The target is a peptidyl-prolyl cis-trans isomerase from Electrothrix.

Target sequence: MKIVDGKTVIIDYTLSLKNGDVIETTTDDEPVTYIQGTGEIIDGLEQAVAGLEKGTKKDIILPINQAFGAHDPEALLEIPKTDLPPDSLVPETLIHANGPKGQTINGKVMEVKESTVLVDFNHPLAGQELYCAVHIVDVQ

Starting nanobody, numbered sequentially along the chain: QVQLVESGGGLVQPRGSLRLSCAASGFGFTLADYSWYRQAPGKEREMVSTIVGYEDSTNYSDSVKGRFTISRDNAKNTVYLHMNSLKPEDTAVYYCNALFKNRNPWGQGTQVTVSS

The two are predicted to dock like this:
């Protein structure tokens, strides 16, 4: 009944920032189910619950490299204004793009310059440590 | 396994309204980006609207701006598309899509038909 790759894991959790602001918490009576080893949850959390059993409660610190990673300056890109819709040339506007595998990627306009727009494609939580209080409800 | 289930499609008259729901299961609901896409017969799938995880910034295609609103309810793990002032050209299968880490699952879609 230990958590190993391929097990179905049922958890209650509260995910928060260092300052205590709650990012996400399981609702009443609705714990979350995932399969260990498939990348369905944050990497640091998956590593921290490995080998745990039903009924375990654990407070986990997720360092930046085990959460959403450091803020990557290479994900700030300058895009010609001519490649963007005119109504997107305003700071804080969301830019929709297609990634290398055809997936949706979203960026935020940071600065509108003379001929280009600086767009940040980082996850909003890049550069943040995360905190997770987890309860192992079941392992199947 | 993040799973997405769309509902709320149906037959509606022009200038009518519908609300589509995308129920999500799995970890990271508030962290994922959610998008609605649609595909009419014989046409390419097109983006309709996106809501960005954590920040809840939104984007809309030009064809739906002012008529459609994307929103999410974190307590219910559900993303909505509120569709108003519907036109026959909005007839399509509507798909929910999520992006979380390297996962980009799609729902099976819900049919919206606007009568002419």
């Amino acid at each position: 009944m230990k958590i190993v790759d391929g097990k179905t894991v049922i958890i209650d959790y509260t995910l928060s920032l260092k300052n205590g602001d709650v990012i996400e918490t399981t609702t009443d009576d609705e714990p979350v189910t995932y399969i260990q080893g498939t990348g369905e949850i944050i990497d640091g959390l998956e590593q921290a619950v490995a080998g745990l059993e039903k009924g375990t409660k654990k407070d986990i610190i997720l360092p930046i490299n085990q959460a959403f990673g450091a803020h990557d300056p290479e994900a700030l890109l300058e895009i010609p204004k001519t490649d963007l819709p005119p109504d997107s040339l305003v700071p804080e506007t969301l830019i929709h793009a297609n990634g290398p595998k055809g997936q949706t990627i979203n960026g935020k306009v940071m600065e509108v310059k003379e001929s280009t727009v600086l767009v940040d494609f980082n996850h909003p939580l890049a550069g943040q440590e995360l905190y997770c209080a987890v309860h192992i409800v079941d392992v199947q | 396994q993040v799973q997405l289930v769309e509902s709320g499609g149906g037959l509606v008259q022009p200038r009518g309204s519908l609300r589509l729901s995308c129920a999500a299961s799995g970890f990271g609901f508030t962290l994922a980006d959610y998008s609605w896409y649609r595909q009419a017969p014989g046409k390419e799938r097109e983006m309709v609207s996106t809501i960005v995880g954590y920040e809840d910034s939104t984007n809309y295609s030009d064809s739906v701006k002012g008529r459609f609103t994307i929103s999410r309810d974190n307590a219910k793990n559900t993303v909505y598309l509120h569709m108003n002032s519907l036109k026959p050209e909005d007839t399509a299968v509507y798909y929910c899509n999520a992006l979380f880490k390297n996962r980009n699952p799609w729902g099976q879609g819900t049919q919206v038909t606007v009568s002419s």

All structures and effects on binding here are computed, and none has been checked by experiment.

## Mutant 1: position 28

Predicted binding deteriorates sharply after G to L at position 28, in CDR1. The glycine backbone hydrogen-bonds to target E24, while the mutant cannot be placed reliably. There may be no room for a bulky side chain here. The starting design remains the template.

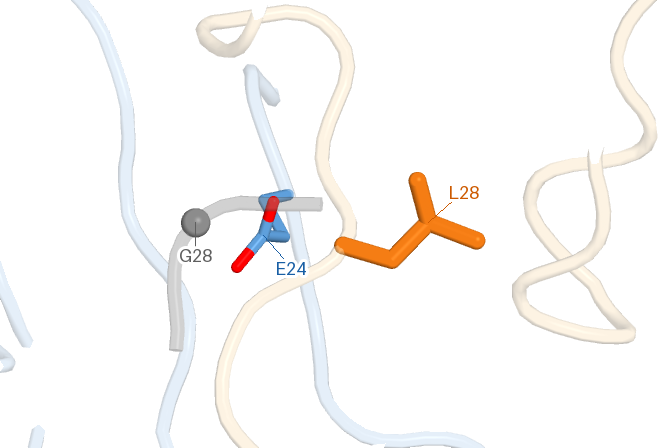
G to L at position 28, overlaid on the earlier pose near target E24, with the old side chain gray, the new orange and the target blue. Only one of the repeated predictions is pictured each time, with dashes for its possible hydrogen bonds; the text counts only contacts that most of the models share.

## Mutant 2: position 33

With D to K at position 33, predicted recognition is poorer than in the template. A hydrogen bond to target N106 gives way to one with the T104 backbone. Binder Y37, M47 and V52 lose contacts on the same sheet, so the longer lysine probably disturbs the local fit.

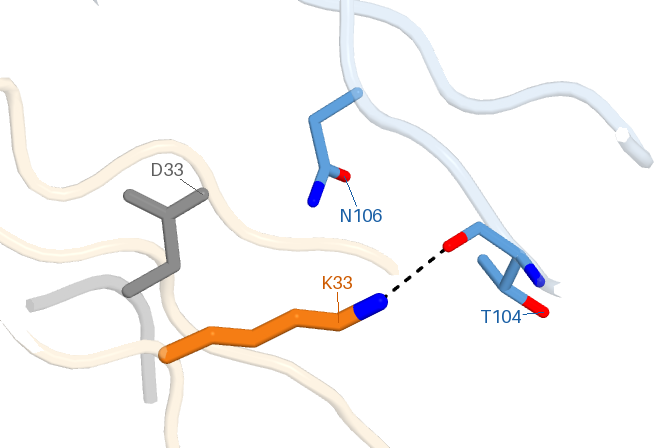
D to K at position 33, beside target T104 and N106.

## Mutant 3: positions 27 and 104

The modeled effect of F to K at position 27 plus N to Q at position 104 is greatly reduced engagement. F27 normally nestles against target Y13, I41, I42 and L45, but this mutant has no dependable pose. A charge in that hydrophobic pocket is a plausible cause, though the replacements are not separated.

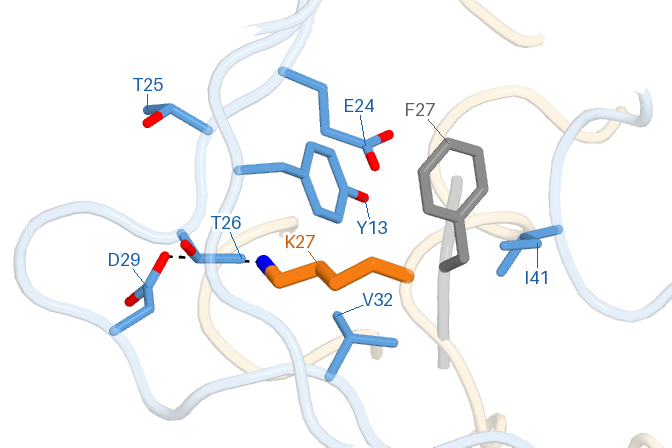
F to K at position 27, near target Y13, E24 and I41.

## Mutant 4: position 30

Predicted binding remains comparable after T to V at position 30, and the template is unchanged. Valine loses the hydroxyl's hydrogen bonds to target I23 and E24 but keeps the backbone bond and packing with E24. The hydroxyl therefore looks dispensable.

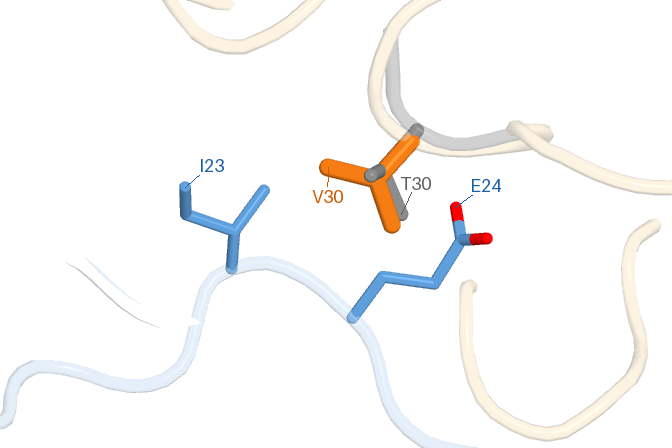
T to V at position 30, beside target I23 and E24.

## Mutant 5: positions 29 and 59

With F to E at position 29 and N to Y at position 59, computed recognition is poorer. E29 sits near the like charges of target E24 and D29. Y59 rests against target L94 and H96 but loses asparagine's hydrogen bond to the L94 backbone. Either replacement could be responsible.

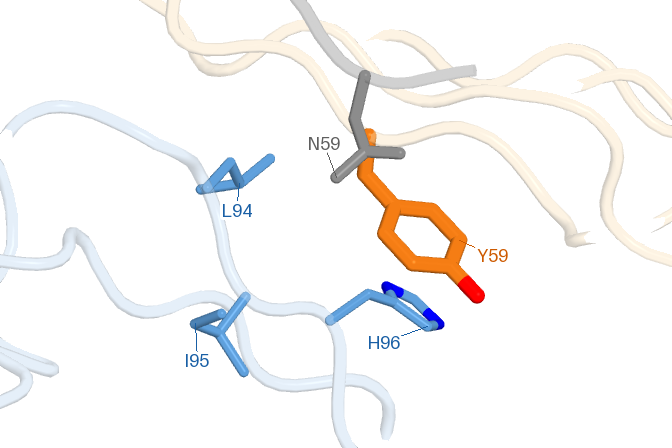
N to Y at position 59, beside target L94, I95 and H96.

## Mutant 6: position 27

F to L at position 27 greatly reduces predicted engagement. No trustworthy bound arrangement emerges, so the new contacts are unknown. Since leucine is also hydrophobic, the pocket around target Y13 and I42 seems to need phenylalanine's size and flat shape as well.

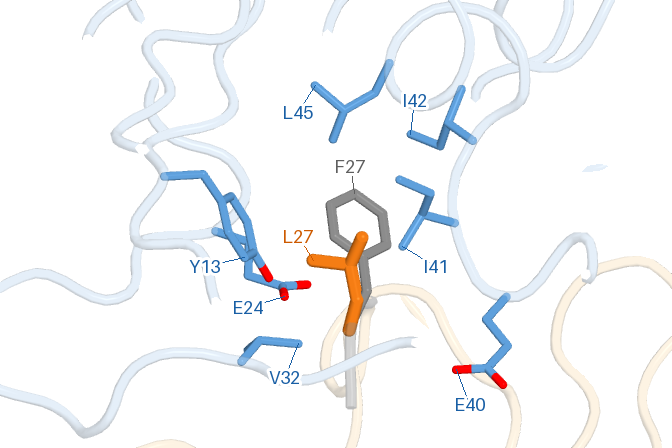
F to L at position 27, among target Y13, I41, I42 and L45.

## Mutant 7: position 55

Modeled binding deteriorates after E to D at position 55, in CDR2. Both acids touch target P124, but only glutamate forms the salt bridge with target K108. Aspartate is one methylene shorter and apparently cannot reach.

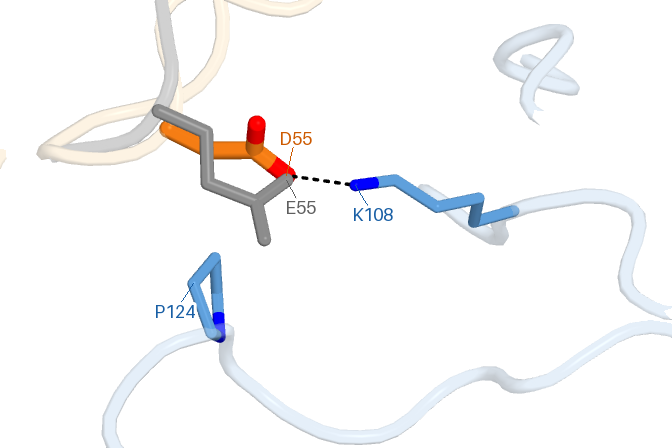
E to D at position 55, near target K108 and P124.

## Mutant 8: positions 53 and 57

With G to A at position 53 and S to G at position 57, predicted recognition improves, and this becomes the template. G53 only grazes target P124, whereas A53 sits against H123. Position 57 hardly meets target L94 either way.

Elsewhere, binder Y37 and N59 gain hydrogen bonds to target T104 and H96 respectively, and binder L31 trades target I23 for I42. The added methyl may fill a small gap, but the gain belongs to the pair.

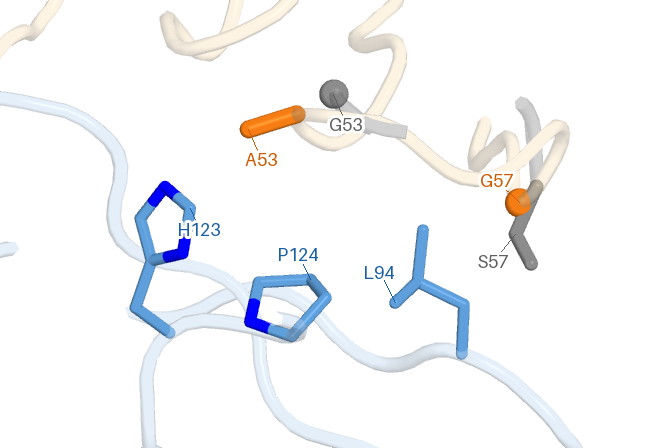
G to A at position 53 and S to G at position 57, with target L94, H123 and P124.

## Mutant 9: position 28

The computed effect of G to R at position 28 is a large loss of engagement. Glycine's backbone bonds to target E24, but arginine, like leucine, leaves no reliable pose. That such different side chains fare alike suggests a need for glycine's smallness or backbone flexibility.

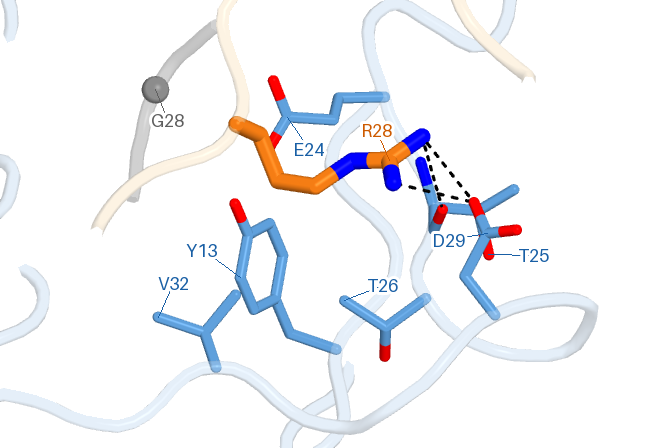
G to R at position 28, near target Y13, E24 and D29.

## Mutant 10: positions 27 and 101

Predicted binding falls steeply after F to W at position 27 and K to H at position 101. Tryptophan touches the same pocket residues, although binder L31 loses target I42. Histidine gives up lysine's salt bridge to target D43 and its hydrogen bonds to the G39 and I41 backbones. Losing that CDR3 anchor probably matters, but crowding by tryptophan cannot be excluded.

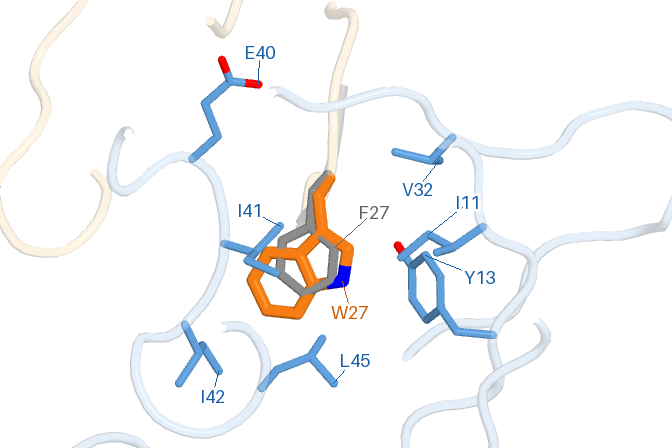
F to W at position 27, among target Y13, I41, I42 and L45.

## Mutant 11: position 104

With N to Y at position 104, modeled recognition is better than in the template, and the replacement is kept. Asparagine scarcely reaches target Q103, while tyrosine lies against the target's K101. Its ring likely offers a broad surface for that lysine's aliphatic stem.

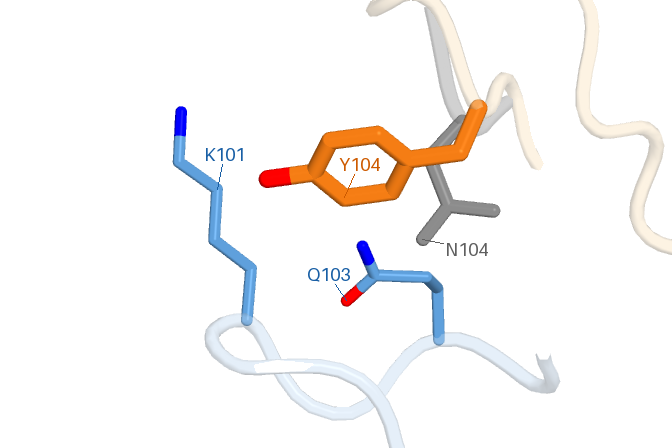
N to Y at position 104, beside target K101 and Q103.

## Mutant 12: position 59

N to D at position 59 improves predicted engagement and joins the template. Contact with target L94 and a hydrogen bond to H96 persist, while the bond to the target backbone moves from L94 to H96. A carboxylate, with both oxygens accepting hydrogen bonds, may suit this strand better than an amide.

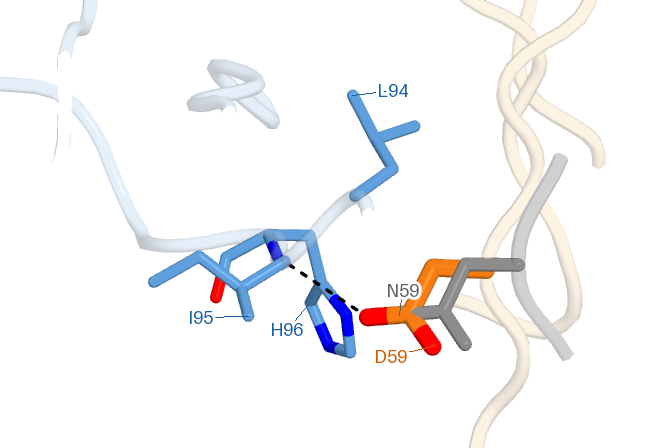
N to D at position 59, beside target L94, I95 and H96.

## Mutant 13: position 54

Computed binding deteriorates greatly after Y to E at position 54. Tyrosine covers target I23, P124 and L125, but glutamate misses I23. The template's backbone hydrogen bond from G28 to target Y13 also disappears. A charged group seems a poor match for this nonpolar patch.

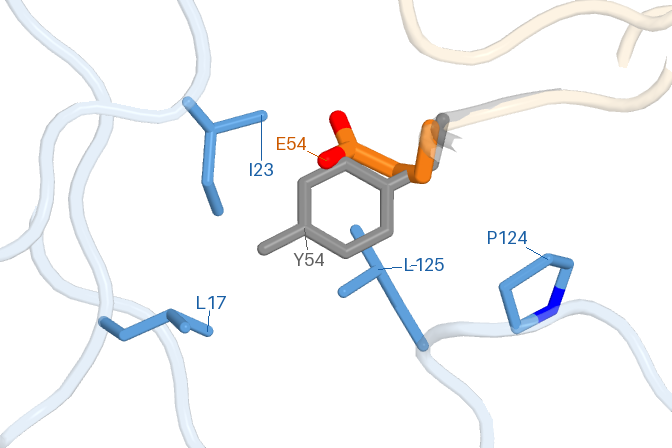
Y to E at position 54, near target I23, P124 and L125.

## Mutant 14: position 54

With Y to H at position 54, predicted recognition about equals that of the template, which keeps its tyrosine. Histidine still covers target I23, P124 and L125. Taken with the glutamate result, this suggests that a flat ring matters more than tyrosine's hydroxyl.

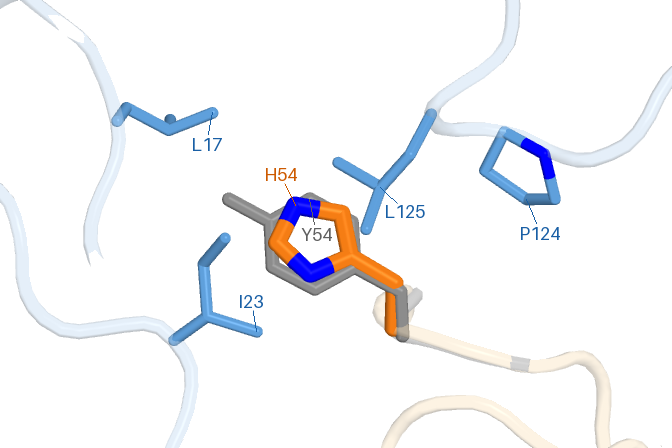
Y to H at position 54, near target I23, P124 and L125.

## Mutant 15: positions 27 and 59

The modeled effect of F to L at position 27 plus D to R at position 59 is much weaker engagement. L27 picks up target I11 but loses I42. R59 gains a salt bridge to target D87 and a bond to the L94 backbone, but drops the hydrogen bonds to H96. Leucine alone is very costly in mutant 6, so arginine's share is unclear.

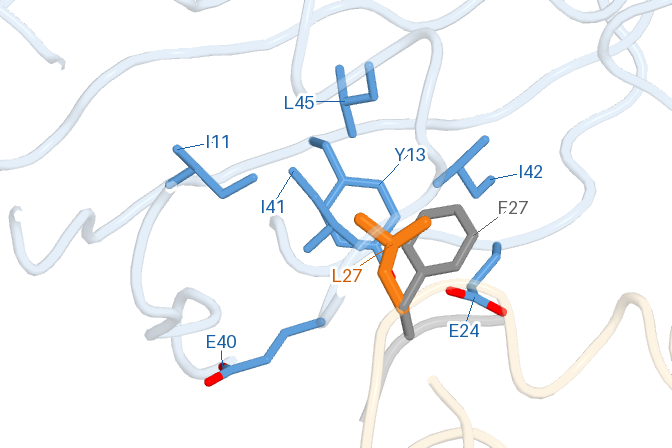
F to L at position 27, among target I11, Y13, I41 and I42.

## Mutant 16: position 29

Predicted binding drops sharply after F to L at position 29. Both residues make only a backbone hydrogen bond to target E24, so direct contacts do not explain it. Binder Q1, G28 and D59 lose contacts with target E40, Y13 and L94 respectively, hinting that phenylalanine supports the shape of CDR1.

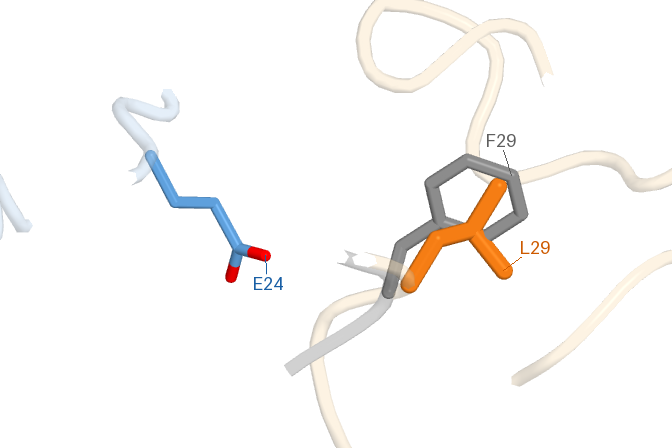
F to L at position 29, beside target E24.

## Mutant 17: position 27

With F to E at position 27, computed recognition is far poorer than in the template. Glutamate touches target Y13, V32 and I41, loses I42 and L45, and lies near the acidic E24. Binder Y104 also leaves target K101 for the Q103 backbone. An underfilled pocket and charge repulsion probably both contribute.

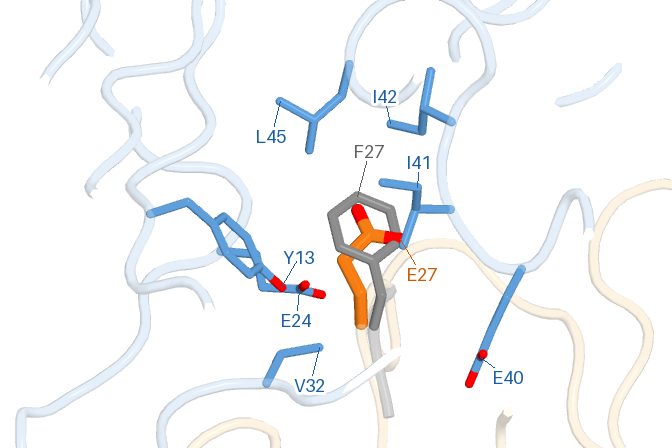
F to E at position 27, among target Y13, E24, V32 and I41.

## What the predictions favor

The best design is mutant 12, predicted to bind far better than the start, with a confidently modeled interface. It carries G to A at position 53, S to G at position 57, N to D at position 59 and N to Y at position 104.

Final sequence: QVQLVESGGGLVQPRGSLRLSCAASGFGFTLADYSWYRQAPGKEREMVSTIVAYEDGTDYSDSVKGRFTISRDNAKNTVYLHMNSLKPEDTAVYYCNALFKNRYPWGQGTQVTVSS

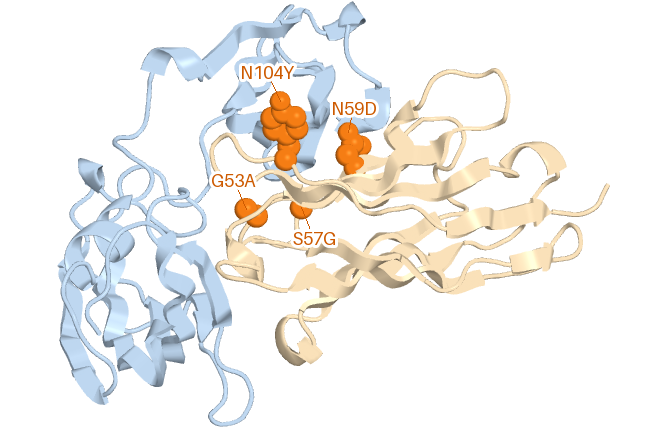
The whole final complex, with the target pale blue, the binder pale orange and side chains that differ from the start as orange spheres.

In the binder's CDR1, the predictions favor F27 in the hydrophobic pocket of target Y13, I41, I42 and L45, followed by G28 and F29, whose backbones bond to target E24. Position 30 accepts threonine or valine, and position 33 prefers aspartate to lysine.

In CDR2, they favor A53 together with G57, a ring at 54, an acid at 55 long enough to reach target K108, and aspartate at 59 beside target H96. In CDR3, they favor tyrosine at 104 and probably lysine at 101, facing target D43.

They argue against swapping F27 or F29 even for leucine, adding bulk at 28, putting an acid at 54 or shortening the one at 55.